Student: The target is a cupredoxin-like protein from Gammaproteobacteria.

Target sequence: MSTRMIRIFAFAAACVAVAAQADELPAYKLTVTDAGFEPSTLEVTAGQRFRLDVTNASKAPIEFESKPLKKEKIIAAGASTTLEFQALKPGGYKFVNEFRETEKAGQGEIVAH

Starting antibody Fv: VH: QVQLQQSGPGLVKPSGTLSLTCAVSGASLTEELYWSWVRQSPGRGLEWIGGILSSGSPYYSPSLKSRVTMSVDQPKNQFSLHLTSVTAADTAVYYCARLKRRDNYWGQGTLVTVSS VL: DIQLTQSPSSLSVSVGDRVTITCRASQAINKNLAWYQQKPGKAPKLLLYAASNLQSGVPSRFSGSGSGTDFTLTISSLQPEDFATYYCQHHGVYVFFGGGTKVEIK

Folding the sequences together gives this model.
């Protein structure tokens, strides 16, 4: 029972593990308010692919933009989106709200370590 | 290359509605982008009328918002401007534009005259 | 609501002159300001963004400075092709233009 169930669950777990590995990508949250990015510094694990769930809780559209990460996405007021990122080398990766890029409130950084 | 091609009538009667369309090529309006209308009259400089997301969410100049409607037709890859209750003060060259720093593109301009 | 006031409204200058145009915002806008050049019969052309960043293909004789409310466009040595009207613009979701500065070459 346990050995045969382990083999059946191991095959199903392998199929589940493939789907679970896709579903188990670390997901980080980023919220945008009129005051800026929360958090303004987001820490992620280096060397590991990840997802970023961005919610625009401000009253205006934003444009998430990061030149080092090659990401650019407009997010309407009250909307959310999920961005996927390749594994990062250790370091800092700046991002902005392009509509407010010269303001501290429009600036942020992903730190991988 | 992104190109913006304007169309619409160049003559509008007072109290009527000004209607212009901007056809986009080289970019798809299924991508969420921000598009603008700008006008310029002989006695005035440039005036931003409003902007609209490809998804159809509009943002209007405070001075014009009571008379302005913008829309997006994603299947036709077009966005449009409607300005109601026009007077001679609305006579201007109208531009559609994308005003992002690296993607700064302007339509050819349409002179719209408000006259009987 | 942001109002942008440009000075001067016009000037007459000679080739080789240093030209300075100012733009004042009614409230602080950090560096969210762009400069445009417009020649007769043409749409405006972006010169500078974020107060001081030169757009690709714009000659280095154009420069910009400022933060907060006071901004300056400088042409270090005016060329014949620089005859145009110049506009400042607040960059954001809501956009505002200055009244323009007409640069006439003597």
């Amino acid at each position: 029972m346990s050995t045969r169930m382990i083999r059946i669950f191991a095959f199903a777990a392998a199929c589940v593990a493939v789907a679970a590995q896709a579903d188990e990508l670390p997901a980080y949250k980023l919220t945008v308010t009129d005051a800026g990015f929360e958090p303004s510094t987001l820490e992620v694990t280096a060397g590991q692919r990840f997802r970023l769930d961005v919610t625009n809780a401000s009253k205006a559209p934003i444009e998430f933009e990061s030149k080092p990460l090659k990401k650019e996405k407009i997010i309407a007021a009250g909307a959310s989106t999920t961005l996927e990122f390749q594994a990062l080398k250790p370091g800092g990766y700046k991002f902005v709200n392009e509509f407010r890029e010269t303001e501290k409130a429009g600036q942020g950084e992903i730190v991988a370590h | 290359q992104v190109q913006l091609q304007q169309s619409g009538p160049g003559l509008v009667k007072p109290s009527g509605t000004l209607s212009l369309t901007c056809a986009v090529s080289g970019a798809s309006l299924t991508e969420e982008l921000y598009w603008s209308w700008v006008r310029q009259s002989p006695g005035r400089g440039l005036e931003w009328i409003g902007g609209i997301l490809s998804s159809g969410s509009p943002y209007y100049s405070p001075s014009l918002k009571s008379r302005v409607t913008m829309s997006v037709d994603q299947p036709k890859n077009q966005f449009s401007l409607h300005l109601t209750s026009v007077t001679a003060a609305d006579t201007a060259v109208y531009y559609c534009a994308r005003l992002k720093r690296r993607d700064n593109y302007w339509g050819q301009g349409t002179l719209v005259t408000v006259s009987s | 609501d942001i109002q942008l006031t440009q000075s001067p409204s016009s000037l007459s200058v000679s080739v080789g002159d240093r030209v300075t145009i100012t733009c004042r915002a009614s409230q602080a806008i950090n560096k969210n300001l762009a400069w445009y050049q417009q020649k007769p019969g043409k749409a405006p052309k972006l010169l500078l963004y974020a107060a001081s960043n030169l757009q690709s293909g714009v000659p280095s004789r154009f420069s910009g400075s400022g933060s907060g409310t006071d901004f300056t466009l400088t042409i270090s040595s005016l060329q014949p092709e620089d005859f145009a009207t110049y506009y400042c613009q607040h960059h954001g979701v809501y956009v505002f233009f200055g009244g323009g500065t007409k640069v006439e070459i003597k």

Tutor: All the structures here are predictions, and the effects on binding are computed from them, not measured.

Student: Numbering each chain sequentially, what does light G92W + V93Y do in CDR-L3?

Tutor: By the model, it is much less likely to bind than the starting design, which remains the incumbent. Light Trp92 rests against the target's Phe99, which glycine only grazed. But light Tyr93 keeps just the target's Pro61, where valine covered Phe99 too, and light Asn32 loses hydrogen bonds to the target's Thr102 and Glu103. Either change could be responsible.

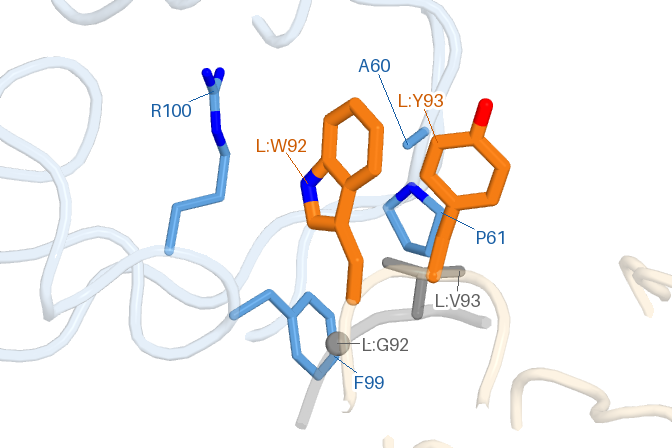
Light G92W + V93Y near target Pro61 and Phe99, with old side chains gray, new ones orange and target residues blue. Each close-up shows one of several predicted models, with close polar atoms joined by dashes; the discussion ignores those that don't recur across predictions.

Student: What about light G92R alone?

Tutor: The model finds it less likely to bind. Light Arg92 gains a salt bridge to the target's Glu103, but light Asn32 loses those same hydrogen bonds, and light Lys31 loses its backbone hydrogen bond to the target's Thr102. A long side chain here may disturb the neighboring CDR-L1.

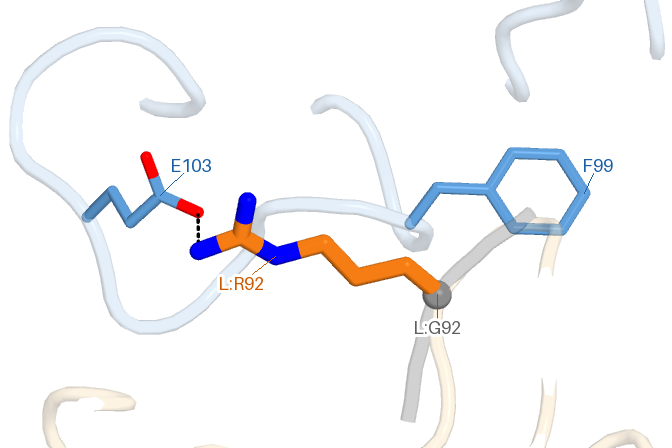
Light G92R with target Phe99 and Glu103.

Student: And light N32F, in CDR-L1 itself?

Tutor: Binding becomes far less likely in the model. Asparagine hydrogen-bonds to the target's Thr102 and Glu103, whereas phenylalanine, with no polar group on its ring, simply lies against the target's Glu101. Light Lys31 also loses hold of the target's Thr102.

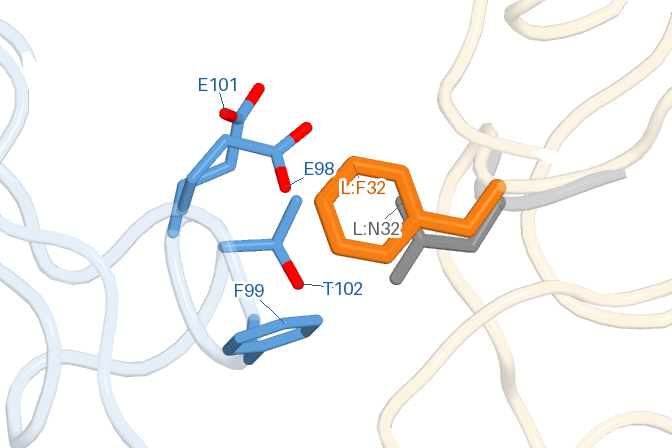
Light N32F with target Glu101 and Thr102, the old binder laid onto the new pose.

Student: How does heavy R101S + light G92T fare?

Tutor: That variant is much less likely to bind, by the model. In CDR-H3, heavy Arg101 trades salt bridges with the target's Glu65 and Glu101 for a serine hydrogen bond to its Glu98. Light Thr92 still only brushes the target's Phe99, and light Asn32 lets go of the target's Glu103. The two changes' effects cannot be separated.

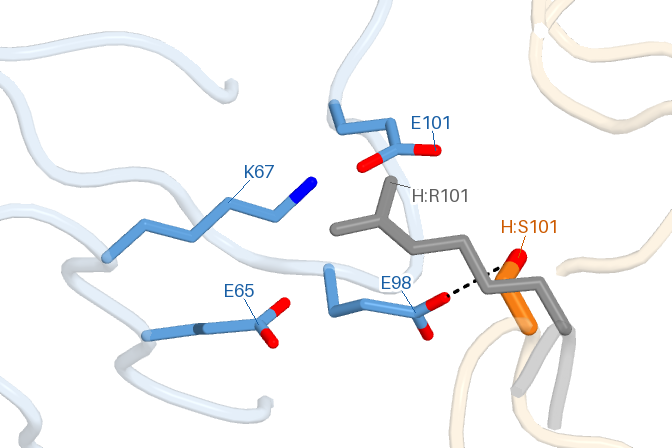
Heavy R101S with target Glu65, Glu98 and Glu101.

Student: What happens with light Y49W, in the framework?

Tutor: The predicted chance of binding falls sharply. Both rings hardly reach the target's Glu101, yet the pose shifts. Heavy Glu32, Tyr34 and Arg102 lose their contacts with the target's Ile74, Phe99 and Glu65, respectively. Perhaps the larger ring alters how the antibody sits.

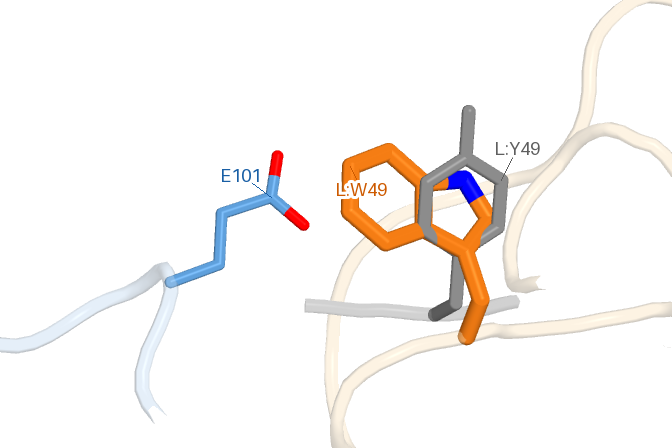
Light Y49W with target Glu101.

Student: And heavy L33H + light G92F?

Tutor: By the model, this pair is less likely to bind. Heavy His33, like leucine, only skims the target's Ile74. Light Phe92 settles against the target's Phe99 and Arg100, but light Lys31 and Asn32 lose hydrogen bonds to the target. This echoes the other variants at light 92, though the histidine may contribute.

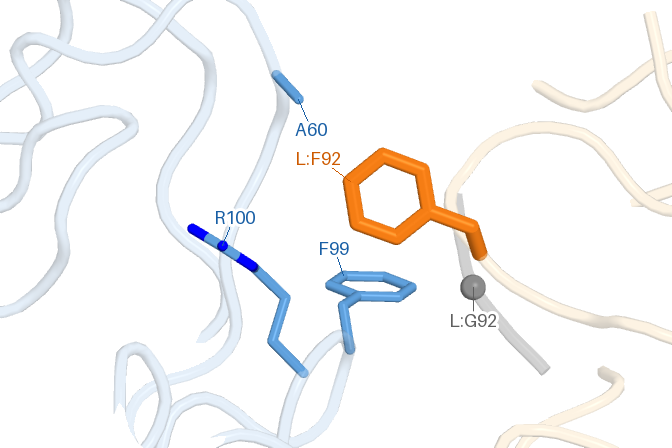
Light G92F with target Ala60, Phe99 and Arg100.

Student: What does heavy Y59F do in CDR-H2?

Tutor: It makes binding much less likely, the model says. Only a hydroxyl is removed, and the ring still sits on the target's Pro61. Over on the light chain, Lys31 and Asn32 lose hydrogen bonds to the target. The local contacts do not explain so large an effect.

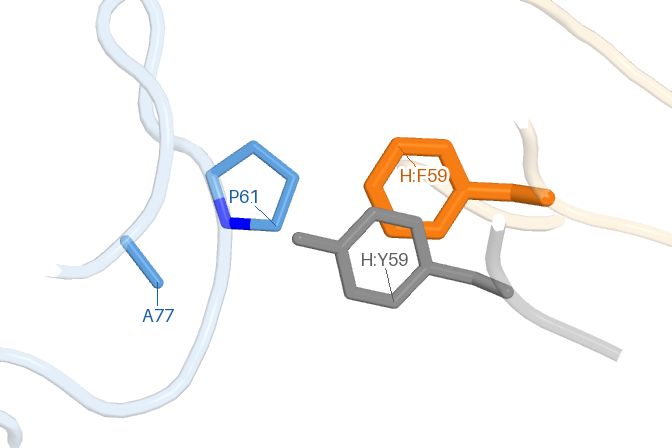
Heavy Y59F with target Pro61 and Ala77.

Student: And heavy L53V, in the same loop?

Tutor: The model rates this far less likely to bind. Leucine lies against the target's Pro61 and Ala76, while the shorter valine only brushes its Ile74. The pose shifts, and although heavy Arg98 gains a salt bridge to the target's Glu72, heavy Tyr34, heavy Arg102 and light Lys31 lose contacts. Leucine's reach probably helps seat the antibody.

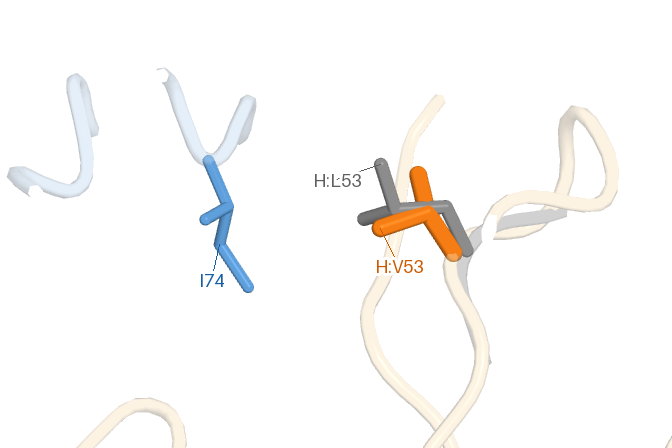
Heavy L53V with target Ile74, the old binder laid onto the new pose.

Student: What about heavy L33Q, in CDR-H1?

Tutor: This is more likely to bind, by the model, and becomes the incumbent. Glutamine has as little contact with the target's Ile74 as leucine does. The gains come in CDR-H3, where heavy Arg101 hydrogen-bonds to the backbone of the target's Glu98 and heavy Arg102 pairs with the target's Glu101. The effect seems indirect.

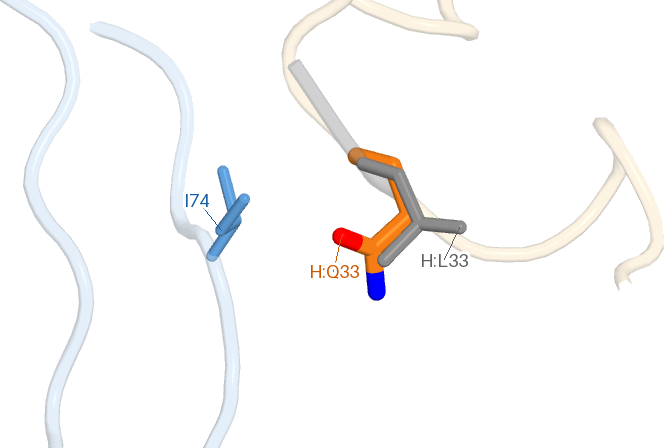
Heavy L33Q with target Ile74.

Student: With that glutamine in place, how does light N32W do?

Tutor: Its predicted likelihood of binding is far below the incumbent's. Tryptophan lies against the target's Glu101 and Thr102 and hydrogen-bonds to that glutamate's backbone. However, asparagine's bonds to the target's Thr102 and Glu103 disappear, as do the newly gained CDR-H3 bonds. The ring may be too bulky for this spot.

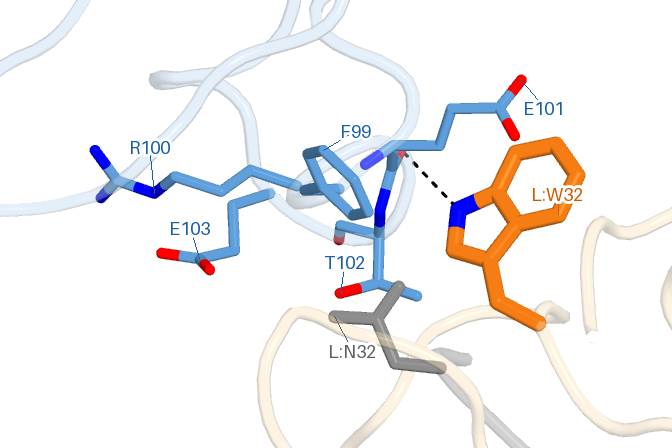
Light N32W with target Glu101, Thr102 and Glu103.

Student: And heavy Y34M?

Tutor: The variant is less likely to bind, according to the model. Heavy Tyr34 packs against the target's Phe99, while methionine gives that up and only grazes the target's Pro61 and Ile74. A flexible chain seems a poor substitute for ring-to-ring contact.

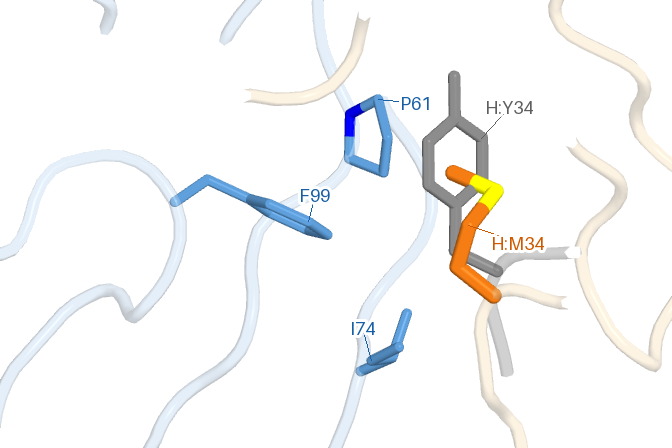
Heavy Y34M with target Pro61, Ile74 and Phe99.

Student: What comes of light H91Y, in CDR-L3?

Tutor: The model makes it more likely to bind, so it is the new incumbent. Histidine hydrogen-bonds to and rests on the target's Glu98, whereas the longer tyrosine does both with its Glu101. Heavy Arg102 also moves away from the target's like-charged Lys67 and pairs with its Glu72, though heavy Asp103 comes near that same acid. The benefit may lie partly in this rearrangement.

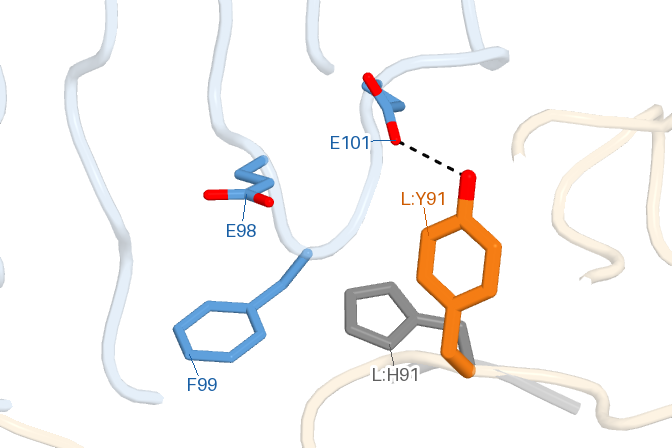
Light H91Y with target Glu98, Phe99 and Glu101.

Student: How about heavy R101I + light A50P?

Tutor: Together they make binding more likely, by the model, and both enter the incumbent. Heavy Arg101 has salt bridges to the target's Glu65, Glu98 and Glu101, but sits near its positive Lys67. Isoleucine simply packs against that Glu98. In CDR-L2, light Pro50 presses on the target's Thr102, which alanine hardly reaches, and light Tyr49 settles on the target's Glu101. Heavy Arg102 returns to that glutamate, again near the target's Lys67. Closer packing may outweigh the lost salt bridges, but neither change can take the credit alone.

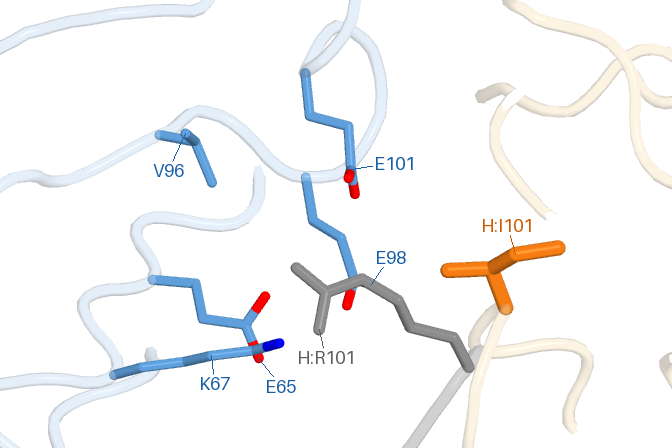
Heavy R101I with target Glu65, Lys67, Glu98 and Glu101.

Student: What does light N32H do on this incumbent?

Tutor: It leaves the antibody much less likely to bind in the model. By now light Asn32 merely rests on the target's Thr102. Histidine adds contact with the target's Phe99 and Arg100 and a hydrogen bond to that phenylalanine's backbone, but heavy Ile101, light Tyr49 and light Tyr91 all lose packing. Every ring tried here does badly, suggesting that size matters more than hydrogen bonding.

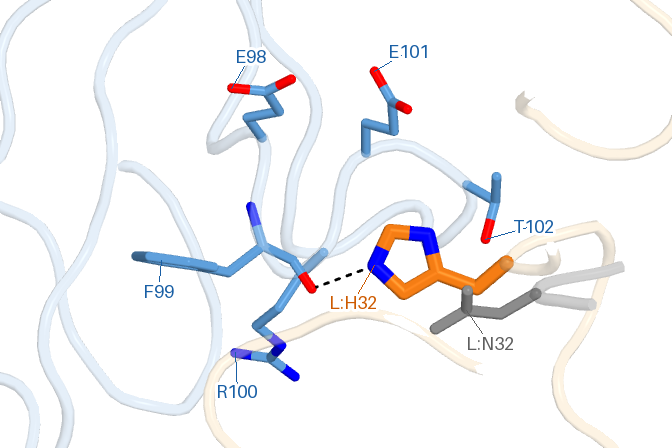
Light N32H with target Phe99, Arg100 and Thr102.

Student: And heavy E32P, in CDR-H1?

Tutor: By the model, binding is far less likely. Proline lies against the target's Ile74 just as glutamate does, but heavy Ile101 comes off the target's Glu98 and light Pro50 off its Thr102. Proline's rigid backbone may reshape the loop, with effects across the interface.

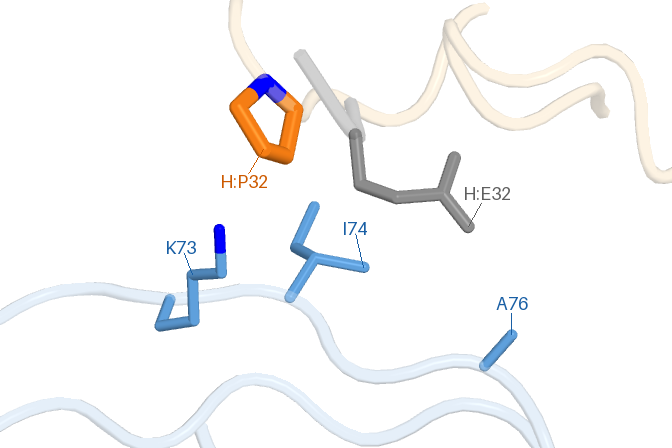
Heavy E32P with target Lys73, Ile74 and Ala76.

Student: What about heavy R102Y?

Tutor: The model finds it about as likely to bind as the incumbent, which stays. Arginine forms a salt bridge with the target's Glu101 but lies close to its Lys67. Tyrosine avoids that repulsion, hydrogen-bonds to the same glutamate and packs against it and the target's Glu98. The exchange appears to be even.

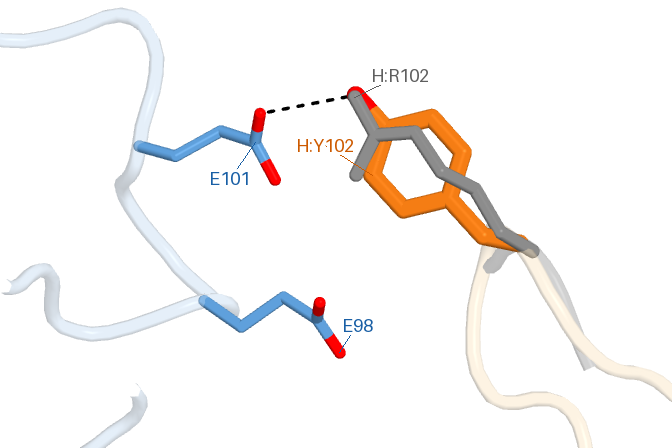
Heavy R102Y with target Glu98 and Glu101.

Student: And light Y91H, restoring the histidine?

Tutor: Binding is about equally likely, by the model, so the incumbent keeps tyrosine. In this setting both residues hydrogen-bond to and rest on the target's Glu98. Histidine gives up contact with the target's Phe99, while heavy Ile101 gains a backbone hydrogen bond to that Glu98. Tyrosine's earlier advantage seems to depend on its neighbors.

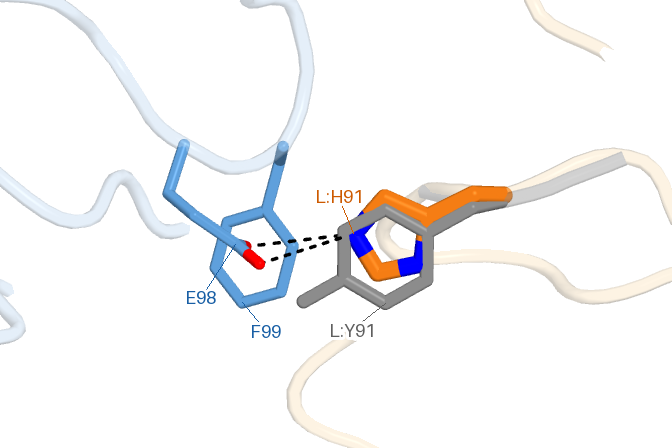
Light Y91H with target Glu98 and Phe99.

Student: Which design is best overall?

Tutor: The one carrying heavy L33Q + R101I and light A50P + H91Y. By the model, it is far more likely to bind than the starting design, and its interface is predicted with confidence.

Final sequence: VH: QVQLQQSGPGLVKPSGTLSLTCAVSGASLTEEQYWSWVRQSPGRGLEWIGGILSSGSPYYSPSLKSRVTMSVDQPKNQFSLHLTSVTAADTAVYYCARLKIRDNYWGQGTLVTVSS VL: DIQLTQSPSSLSVSVGDRVTITCRASQAINKNLAWYQQKPGKAPKLLLYPASNLQSGVPSRFSGSGSGTDFTLTISSLQPEDFATYYCQHYGVYVFFGGGTKVEIK

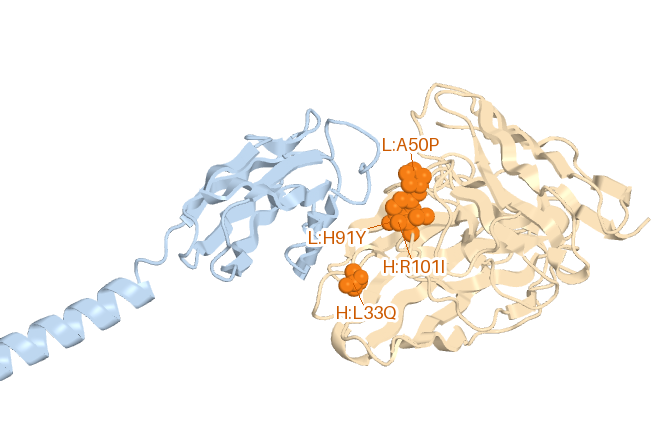
The whole final complex, with the target pale blue, the binder pale orange and the side chains that differ from the start as orange spheres.

Student: So what does this target want from a binder?

Tutor: The predictions favor hydrophobic packing beside a well-placed positive charge. Heavy Leu53, heavy Tyr59 and light Val93 cover the target's Pro61, while heavy Tyr34, light Tyr91 and light Val93 meet its Phe99. Heavy Lys100, never varied, forms salt bridges with the target's Glu63, Glu65, Glu72 and Glu98.

Despite all that acid, CDR-H3 need not be positive throughout. Heavy 101 accepts isoleucine when paired with light Pro50, and heavy 102 takes arginine or tyrosine. Light 91 suits a ring that can hydrogen-bond, and glutamine is favored over leucine at heavy 33. Against the target's Thr102, the model prefers compact residues, as with light Asn32 and Pro50.

The predictions argue against rings at light 32, replacing light Gly92, tryptophan at light 49 and proline at heavy 32. They also disfavor shortening heavy Leu53, or removing the ring of heavy Tyr34 or the hydroxyl of heavy Tyr59. A new contact often comes at the expense of others, so each change has to be judged across the whole interface.